# Designing a minibinder against a Rhodobacterales sulfotransferase

The target is a sulfotransferase family protein from Rhodobacterales.

Target sequence: MPLFKAADRLVYYAHVPKCGGSAIAYYLIDRFGPLGFYDSFYHDRPDETPWTRTSPQHVDVRALETLLPARFFDAMFAVVRHPVPRTVSTYHFQREVEKRIPDETSFSEWLKGLEDKGTPRFEYDNHVLPMDQLVPEGATIFHLEHGLDGLVHWCDLLTGRKDGPRAVTPENARGMLVDVKSEKAIPTEEDIARIGRIYDADFERFGYTLDRRDPSTPPPELTEAFLAERDRALDTMQRPVFRLKRWIRRRLQRV

Starting binder sequence: MTYEEFKKLRDNEEVIKKVSLLDDFKDELYERYSKYVDISREEFEELLKLRVAAISFFPDDIPEEILEELNELQAELFKYIKKYLNQ

Predicted complex (target, then binder):
């Protein structure tokens, strides 16, 4: 449940696992400052905490309503993703990074087990929980498949300002694990049908279908003024002096 | 667990750490609570600790006795939420 202040507005970010969360969190931090109730290092600590089964950012709607009424926020947003690639991404993350899935367990075997057992709260840090149970009603929805320029534009409209980073980029994500050299699972037709059954509420609520990866919702309309200003900002970042500054920062980076 | 035993969890080190993740937001959250609920700043901070303890120690199901005590400090807010949801 990351919180941030955008000018005088309190905003809730419903942090859906495997929907660009790290890049989005770094974008928000760079623009708006520290996030409330966010801990990017939660999964690096041993299971010695006696009381939490999820990171603070992956609480579900039930936990949110116990802690804070959703109507306290001036705005809420989430980024959602097609359930098929989201489930594949969850499998790889939980197998290769969190080590919660044995190396010998295939995607199809794991997924069959998931359907038989259900998607209980707290399992895999809520990574298998339907997005419908993570995203409160009344949240503004962005679809990862559209890119995240709509989120940047929405933040401009929310604040009346054009400050901070002008794009959500992979360079904003310090916890990105795309360098893992494992073979990506390819869902079978049976796997796709299982995902459809497990996550039927997500397909219905967020405008997804099994036969397409793109949502039925059209991409957000971006103003000409926003696009022109964003393009100038990105072009400035490509200038030799700016690229040298980025190169120096990257060489000084730590874990 | 009794409610009196539960209240001691507000001093639990992990509860305090989780509540501290909201330190930059407590003023804003208090202002929003005090708009709808007659609550002091001290009472609000104690409620926040108890709510974090509830979701941390009873992740599946908060005992009714505990939930009733937590909700008494939000009675006006629940009326407001119900009114809004019925539109």
């Amino acid at each position: 449940m990351p919180l941030f202040k955008a000018a005088d507005r309190l905003v809730y970010y419903a942090h859906v696992p495997k929907c660009g969360g790290s890049a989005i969190a770094y974008y928000l931090i760079d623009r708006f400052g520290p996030l409330g109730f966010y801990d990017s290092f939660y999964h690096d600590r041993p299971d010695e905490t006696p009381w939490t089964r999820t990171s603070p950012q992956h609480v579900d709607v039930r936990a949110l309503e116990t802690l804070l009424p959703a109507r306290f926020f001036d705005a809420m947003f989430a980024v959602v993703r097609h359930p098929v690639p989201r489930t594949v991404s969850t499998y790889h993350f939980q197998r290769e990074v969190e080590k919660r899935i044995p190396d010998e367990t295939s995607f199809s075997e794991w997924l069959k087990g998931l359907e038989d057992k259900g998607t209980p709260r707290f399992e895999y840090d809520n990574h298998v929980l339907p997005m419908d149970q993570l995203v409160p009603e009344g949240a503004t929805i962005f679809h990862l498949e559209h890119g995240l320029d709509g989120l940047v534009h929405w933040c401009d409209l929310l604040t009346g300002r054009k400050d901070g980073p002008r794009a959500v980029t992979p360079e904003n994500a310090r916890g990105m694990l795309v360098d893992v050299k494992s073979e990506k699972a390819i869902p079978t037709e049976e796997d796709i049908a299982r995902i459809g059954r497990i996550y039927d509420a997500d397909f219905e609520r967020f405008g997804y279908t099994l036969d397409r990866r793109d949502p039925s919702t059209p991409p957000p309309e971006l103003t000409e003024a926003f696009l022109a200003e964003r393009d100038r900002a990105l072009d400035t970042m490509q200038r030799p002096v700016f690229r040298l500054k980025r190169w120096i920062r990257r060489r000084l980076q730590r874990v | 667990m009794t409610y009196e035993e539960f209240k001691k969890l507000r001093d639990n080190e992990e509860v305090i750490k989780k509540v501290s993740l909201l330190d930059d937001f407590k003023d804003e959250l208090y202002e929003r609570y005090s708009k709808y609920v007659d609550i002091s700043r001290e009472e609000f901070e104690e409620l926040l600790k108890l709510r974090v303890a509830a979701i941390s120690f009873f992740p599946d199901d908060i005992p009714e006795e505990i939930l009733e005590e937590l909700n008494e400090l939000q009675a006006e807010l629940f009326k407001y939420i119900k009114k809004y949801l019925n539109q």

All structures and outcomes here are computed rather than measured, and real binding may differ.

1. The first mutant combines L21F, I62G and Y84F, which are predicted to impair recognition of the target. In binder helix 2, F21 keeps the backbone hydrogen bond and packing with target F37, but trades target P56 for Y38, D39 and W51. Glycine at loop position 62 gives up packing against target T66, while neither residue at 84 makes a lasting contact. The lost packing or a more flexible loop may be responsible. The starting design is kept.

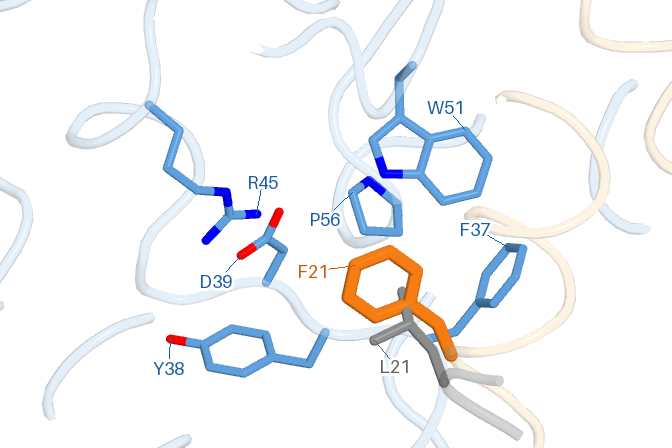
L21F beside target F37, Y38, D39, W51 and P56, with the old side chain gray, the new one orange and target residues blue. Here and below, any dashes link polar atoms that lie close in one sampled model; only those that persist from model to model count as bonds in the text.

2. For R32L with R51V, the prediction is much poorer binding. R32, in binder helix 3, lies against target L10 and F72, hydrogen-bonds to the F72 backbone and forms a salt bridge with target D74. R51, in helix 4, bonds to the backbone of target T66 and touches L67. Leucine and valine side chains cannot supply these polar links, which may explain why the mutant cannot be placed reliably on the target. It is discarded.

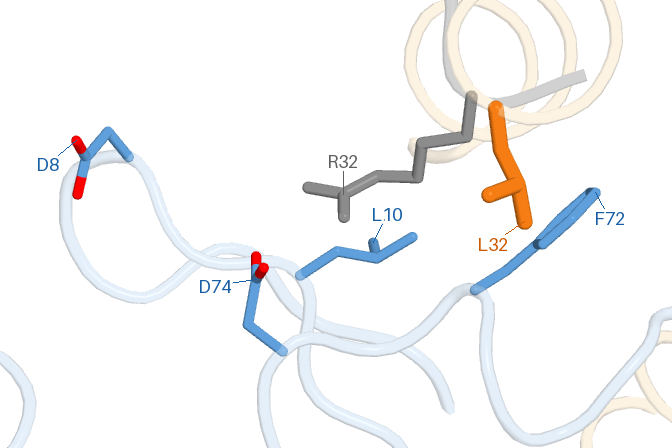
R32L laid onto the earlier design's pose, near target L10, F72 and D74.

3. The mutant pairing R32L with L85Y is predicted to bind far less tightly than the starting design. Binder L32 still touches target F72, but loses the hydrogen bond, the salt bridge and the contact with target L10. Position 85, in helix 5, only grazes target R71 before and after, so position 32 is the likelier cause, although it is not tested alone. Neither substitution is kept.

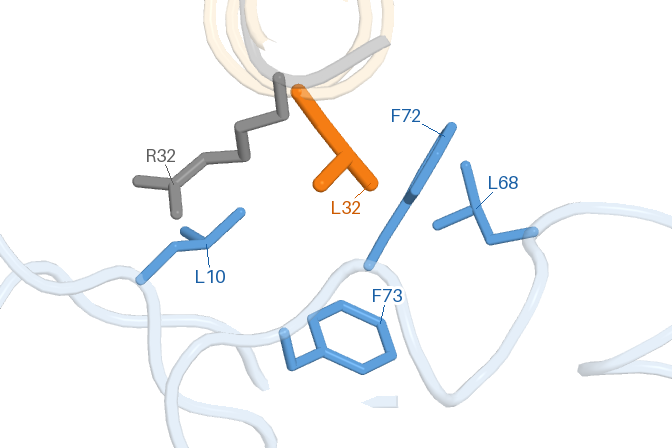
R32L near target L10, L68, F72 and F73, with the old binder laid onto the new pose.

4. With R32M, R51Y, D60S and Y84W, the modelled complex seems much more loosely bound. Both binder arginines are again replaced, along with loop residue D60, whose backbone bonds to target R62. No dependable binding arrangement emerges, so the new contacts are unknown. The resemblance to mutant 2 casts suspicion on losing the two arginines together, and the starting design stands.

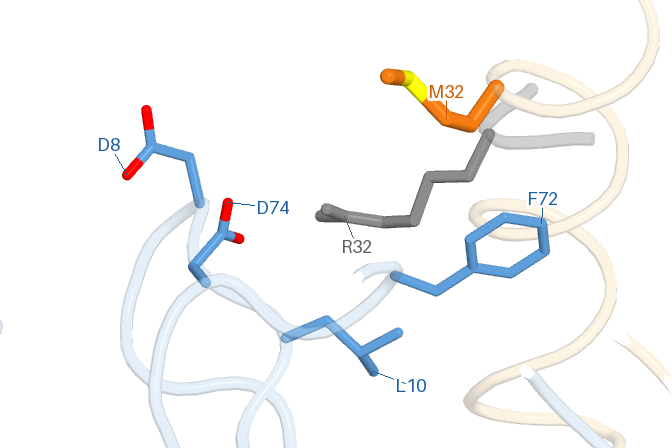
R32M laid onto the earlier design's pose, near target L10, F72 and D74.

5. If the binder takes K18M, R32K and D60E, its complex is expected to form more readily. In helix 2, K18 touches only target W51, whereas M18 reaches Y42, W51 and P56; an uncharged, flexible chain plausibly suits this cluster of rings. Binder K32 loses the hydrogen bond to target F72 but preserves the packing and the D74 salt bridge. Binder E60 keeps the backbone bond to target R62 and adds contact with F122. All three are carried forward as the best design so far.

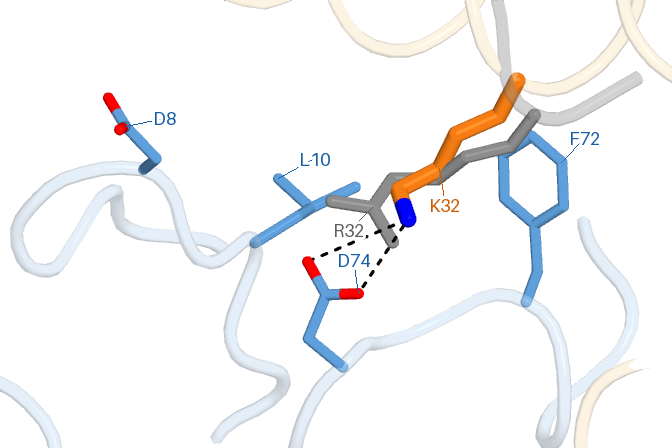
R32K beside target D8, L10, F72 and D74.

6. Against the best design so far, the computed effect of K17R, L22H, I55L and F78I on binding is strongly negative. Beforehand, binder K17 forms a salt bridge with target E48, L22 rests on target F37, and F78 meets target P69. I55, in binder helix 4, fits against target W51, T66 and L67. The mutant's placement is uncertain and it is rejected. A polar histidine beside F37 is one possible cause, but the four effects cannot be separated.

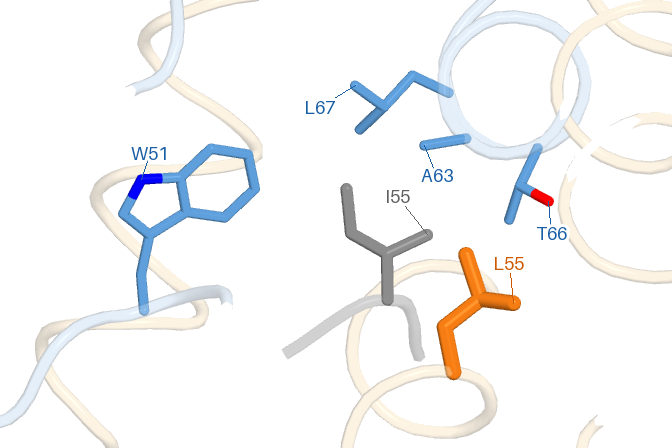
I55L laid onto the earlier design's pose, near target W51, A63, T66 and L67.

7. According to the model, L21T, F25H and K32E probably impair recognition severely. Binder loop residue F25 normally nestles among target L3, F4, K5, L10, L35 and G36, while binder L21 covers target F37 and P56. More polar replacements presumably suit these largely nonpolar surfaces poorly, and E32 would bring a negative charge toward target D74. No trustworthy complex is available to check either idea, and the mutant is dropped.

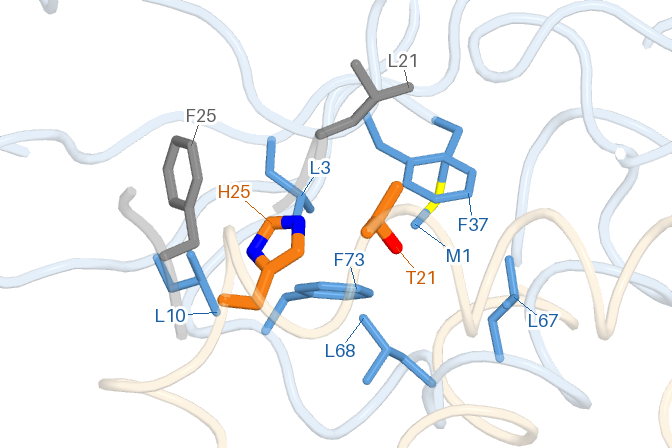
F25H and L21T laid onto the earlier design's pose, near target L3, L10, F37, L67 and L68.

8. The predicted result of L29H with D61E is much poorer binding. L29, in binder helix 3, sits against the hydrophobic target residues L10, L68 and F72, whereas binder D61 only brushes target R62. The mutant has no well-defined position on the target and is set aside. Burying a polar histidine seems a likelier cause than lengthening a peripheral acid.

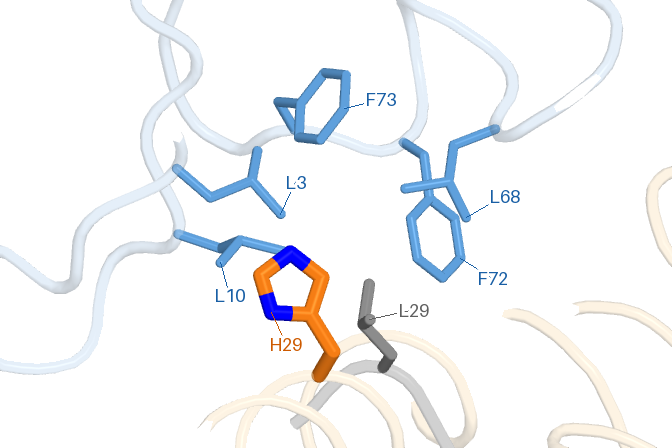
L29H laid onto the earlier design's pose, near target L10, L68 and F72.

9. The M18L, K32M and F78Y mutant is predicted to bind about as tightly as the best design so far. Binder L18 keeps target W51 and exchanges Y42 and P56 for F37, while binder Y78 preserves contact with target P69. Binder M32 retains only target F72. The D74 salt bridge thus appears dispensable here, unless the other substitutions offset its loss. None is adopted.

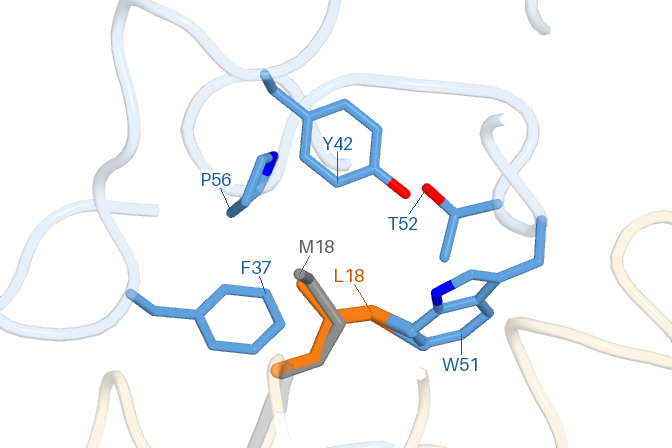
M18L beside target F37, Y42, W51 and P56.

10. With E14Y and K17R, both in helix 2, the modelled complex seems about as tightly bound. Binder Y14 removes a negative charge near target E48 and lies against E48, T49 and W51. Binder R17, however, loses the salt bridge that lysine makes with target E48. The gain and loss may cancel, and the best design so far is unchanged.

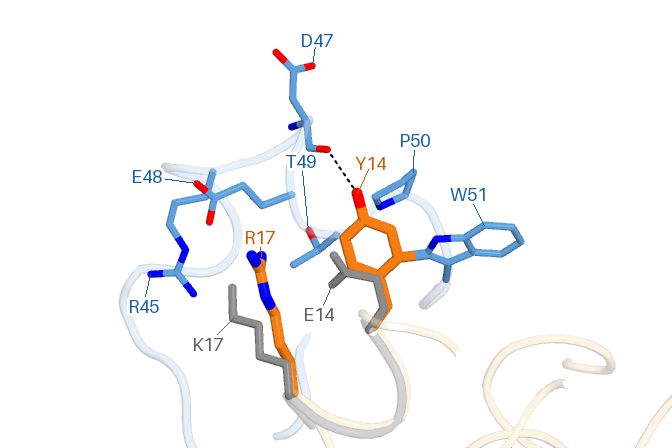
E14Y and K17R beside target R45, E48, T49 and W51.

11. If the binder takes D24P and K32Y, its complex is expected to form less readily. Proline at loop position 24 loses the backbone hydrogen bond to target K5 and may constrain the chain beside binder F25. Binder Y32 replaces the salt bridge to target D74 with a hydrogen bond and no longer touches target F72. Either substitution could account for the decline, and neither is kept.

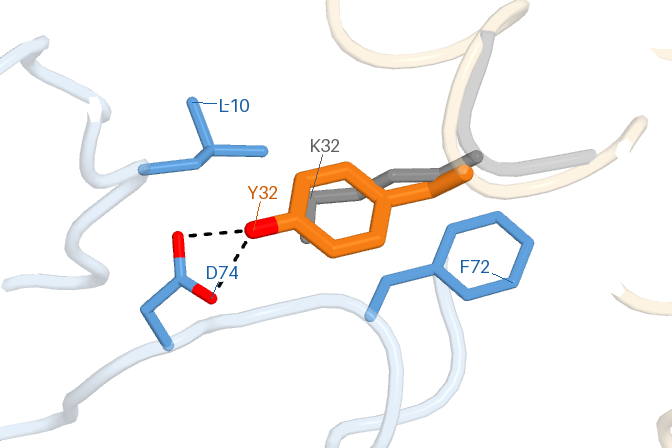
K32Y beside target L10, F72 and D74.

12. The computed effect of I55M with I81L is positive for binding. Binder M55 retains target W51, T66 and L67 and also reaches A63, suggesting that a longer, unbranched chain fits this surface better. In helix 5, position 81 shifts from target R71 to P69. A few contacts disappear, including those of binder V52 and S56 with target W51. Both substitutions enter the best design so far.

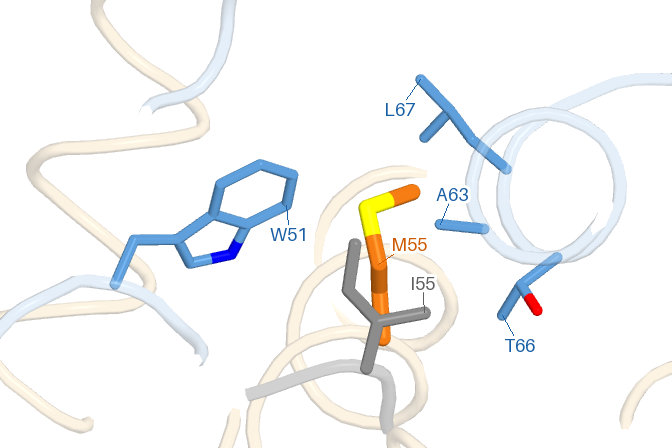
I55M beside target W51, A63, T66 and L67.

13. According to the model, F58D, D61E, F78H and N86D probably enhance recognition of the target. Binder loop residue F58 has no stable target partner, but D58 forms a salt bridge with target R121. Binder E61, H78 and D86 make no persistent contacts. Elsewhere, binder N12 gains target W51 and binder E14 bonds to target T52, while binder D24 and M55 lose target K5 and T66, respectively. The new charge pair is a plausible explanation, though it is not isolated. All four substitutions are carried forward.

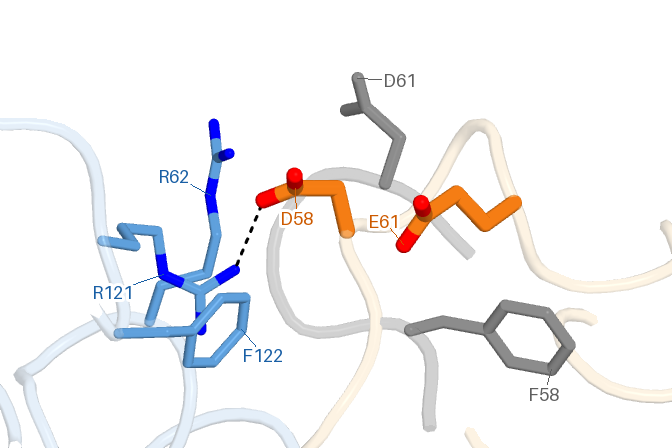
F58D and D61E near target R62, R121 and F122, with the old binder laid onto the new pose.

14. For V15F, R51L, A54V and L70F, the prediction is much poorer binding. Binder F15 stays on target W51, V54 settles against target A63 and T66, and F70 also meets target T66. Yet binder L51 loses the hydrogen bond to that threonine's backbone, and binder E14 loses its bonds to target W51 and T52. Extra nonpolar contact apparently does not repay the missing hydrogen bonds, and the mutant is discarded.

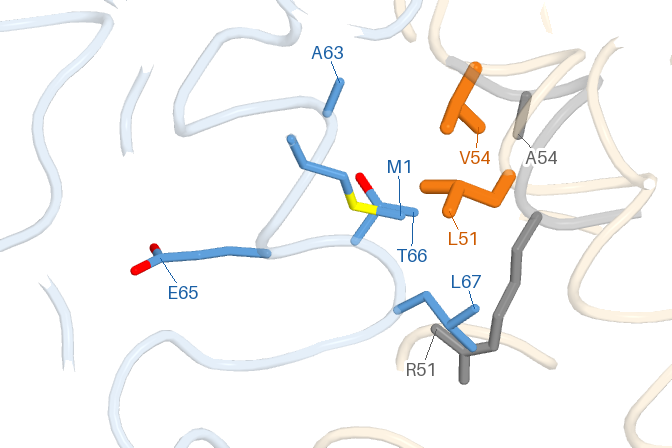
R51L and A54V beside target M1, A63, T66 and L67.

15. The E14N, L22Y, F25L and R51I mutant is predicted to bind far less tightly than the best design so far. It alters binder E14, which bonds to target Y42, W51 and T52, and binder L22, which touches target F37. It also removes the binder's F25 ring and the R51 side chain that bonds to target T66. The modelled placement is too uncertain to show which change matters most, and none is kept.

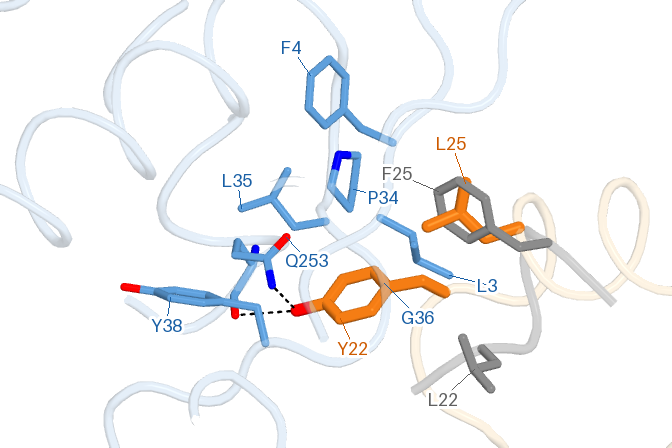
F25L and L22Y beside target L3, F4, L35 and G36.

The best design overall is mutant 13, which carries K18M, R32K, I55M, F58D, D60E, D61E, F78H, I81L and N86D. It is predicted to bind far better than the starting design, with a confidently modelled interface.

Final binder sequence: MTYEEFKKLRDNEEVIKMVSLLDDFKDELYEKYSKYVDISREEFEELLKLRVAAMSFDPEEIPEEILEELNELQAELHKYLKKYLDQ

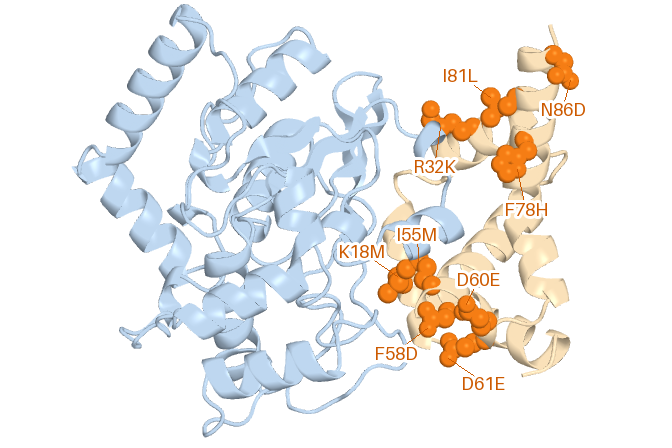
The whole final complex, with the target pale blue, the binder pale orange and side chains that differ from the start as orange spheres.

The predictions favor a hydrophobic center on the binder: phenylalanine at 25 against target L3, F4 and L10, leucines at 21 and 22 on target F37, and leucine at 29 beside target L68 and F72. Flexible nonpolar chains suit binder position 18, near target Y42 and P56, and position 55, near target A63 and L67. Methionine appears at each in an improved mutant.

Around this center, they favor specific polar partners: binder E14 for target W51 and T52, binder R51 for the backbone of target T66, and binder D58 for target R121. Binder position 32 accepts lysine or arginine against target F72, and methionine in one combination.

They disfavor putting polar residues in the hydrophobic center and trading hydrogen bonds for nonpolar bulk; every mutant lacking binder R51 fares far worse. Because all substitutions are tested in groups, each preference for a single position remains an inference.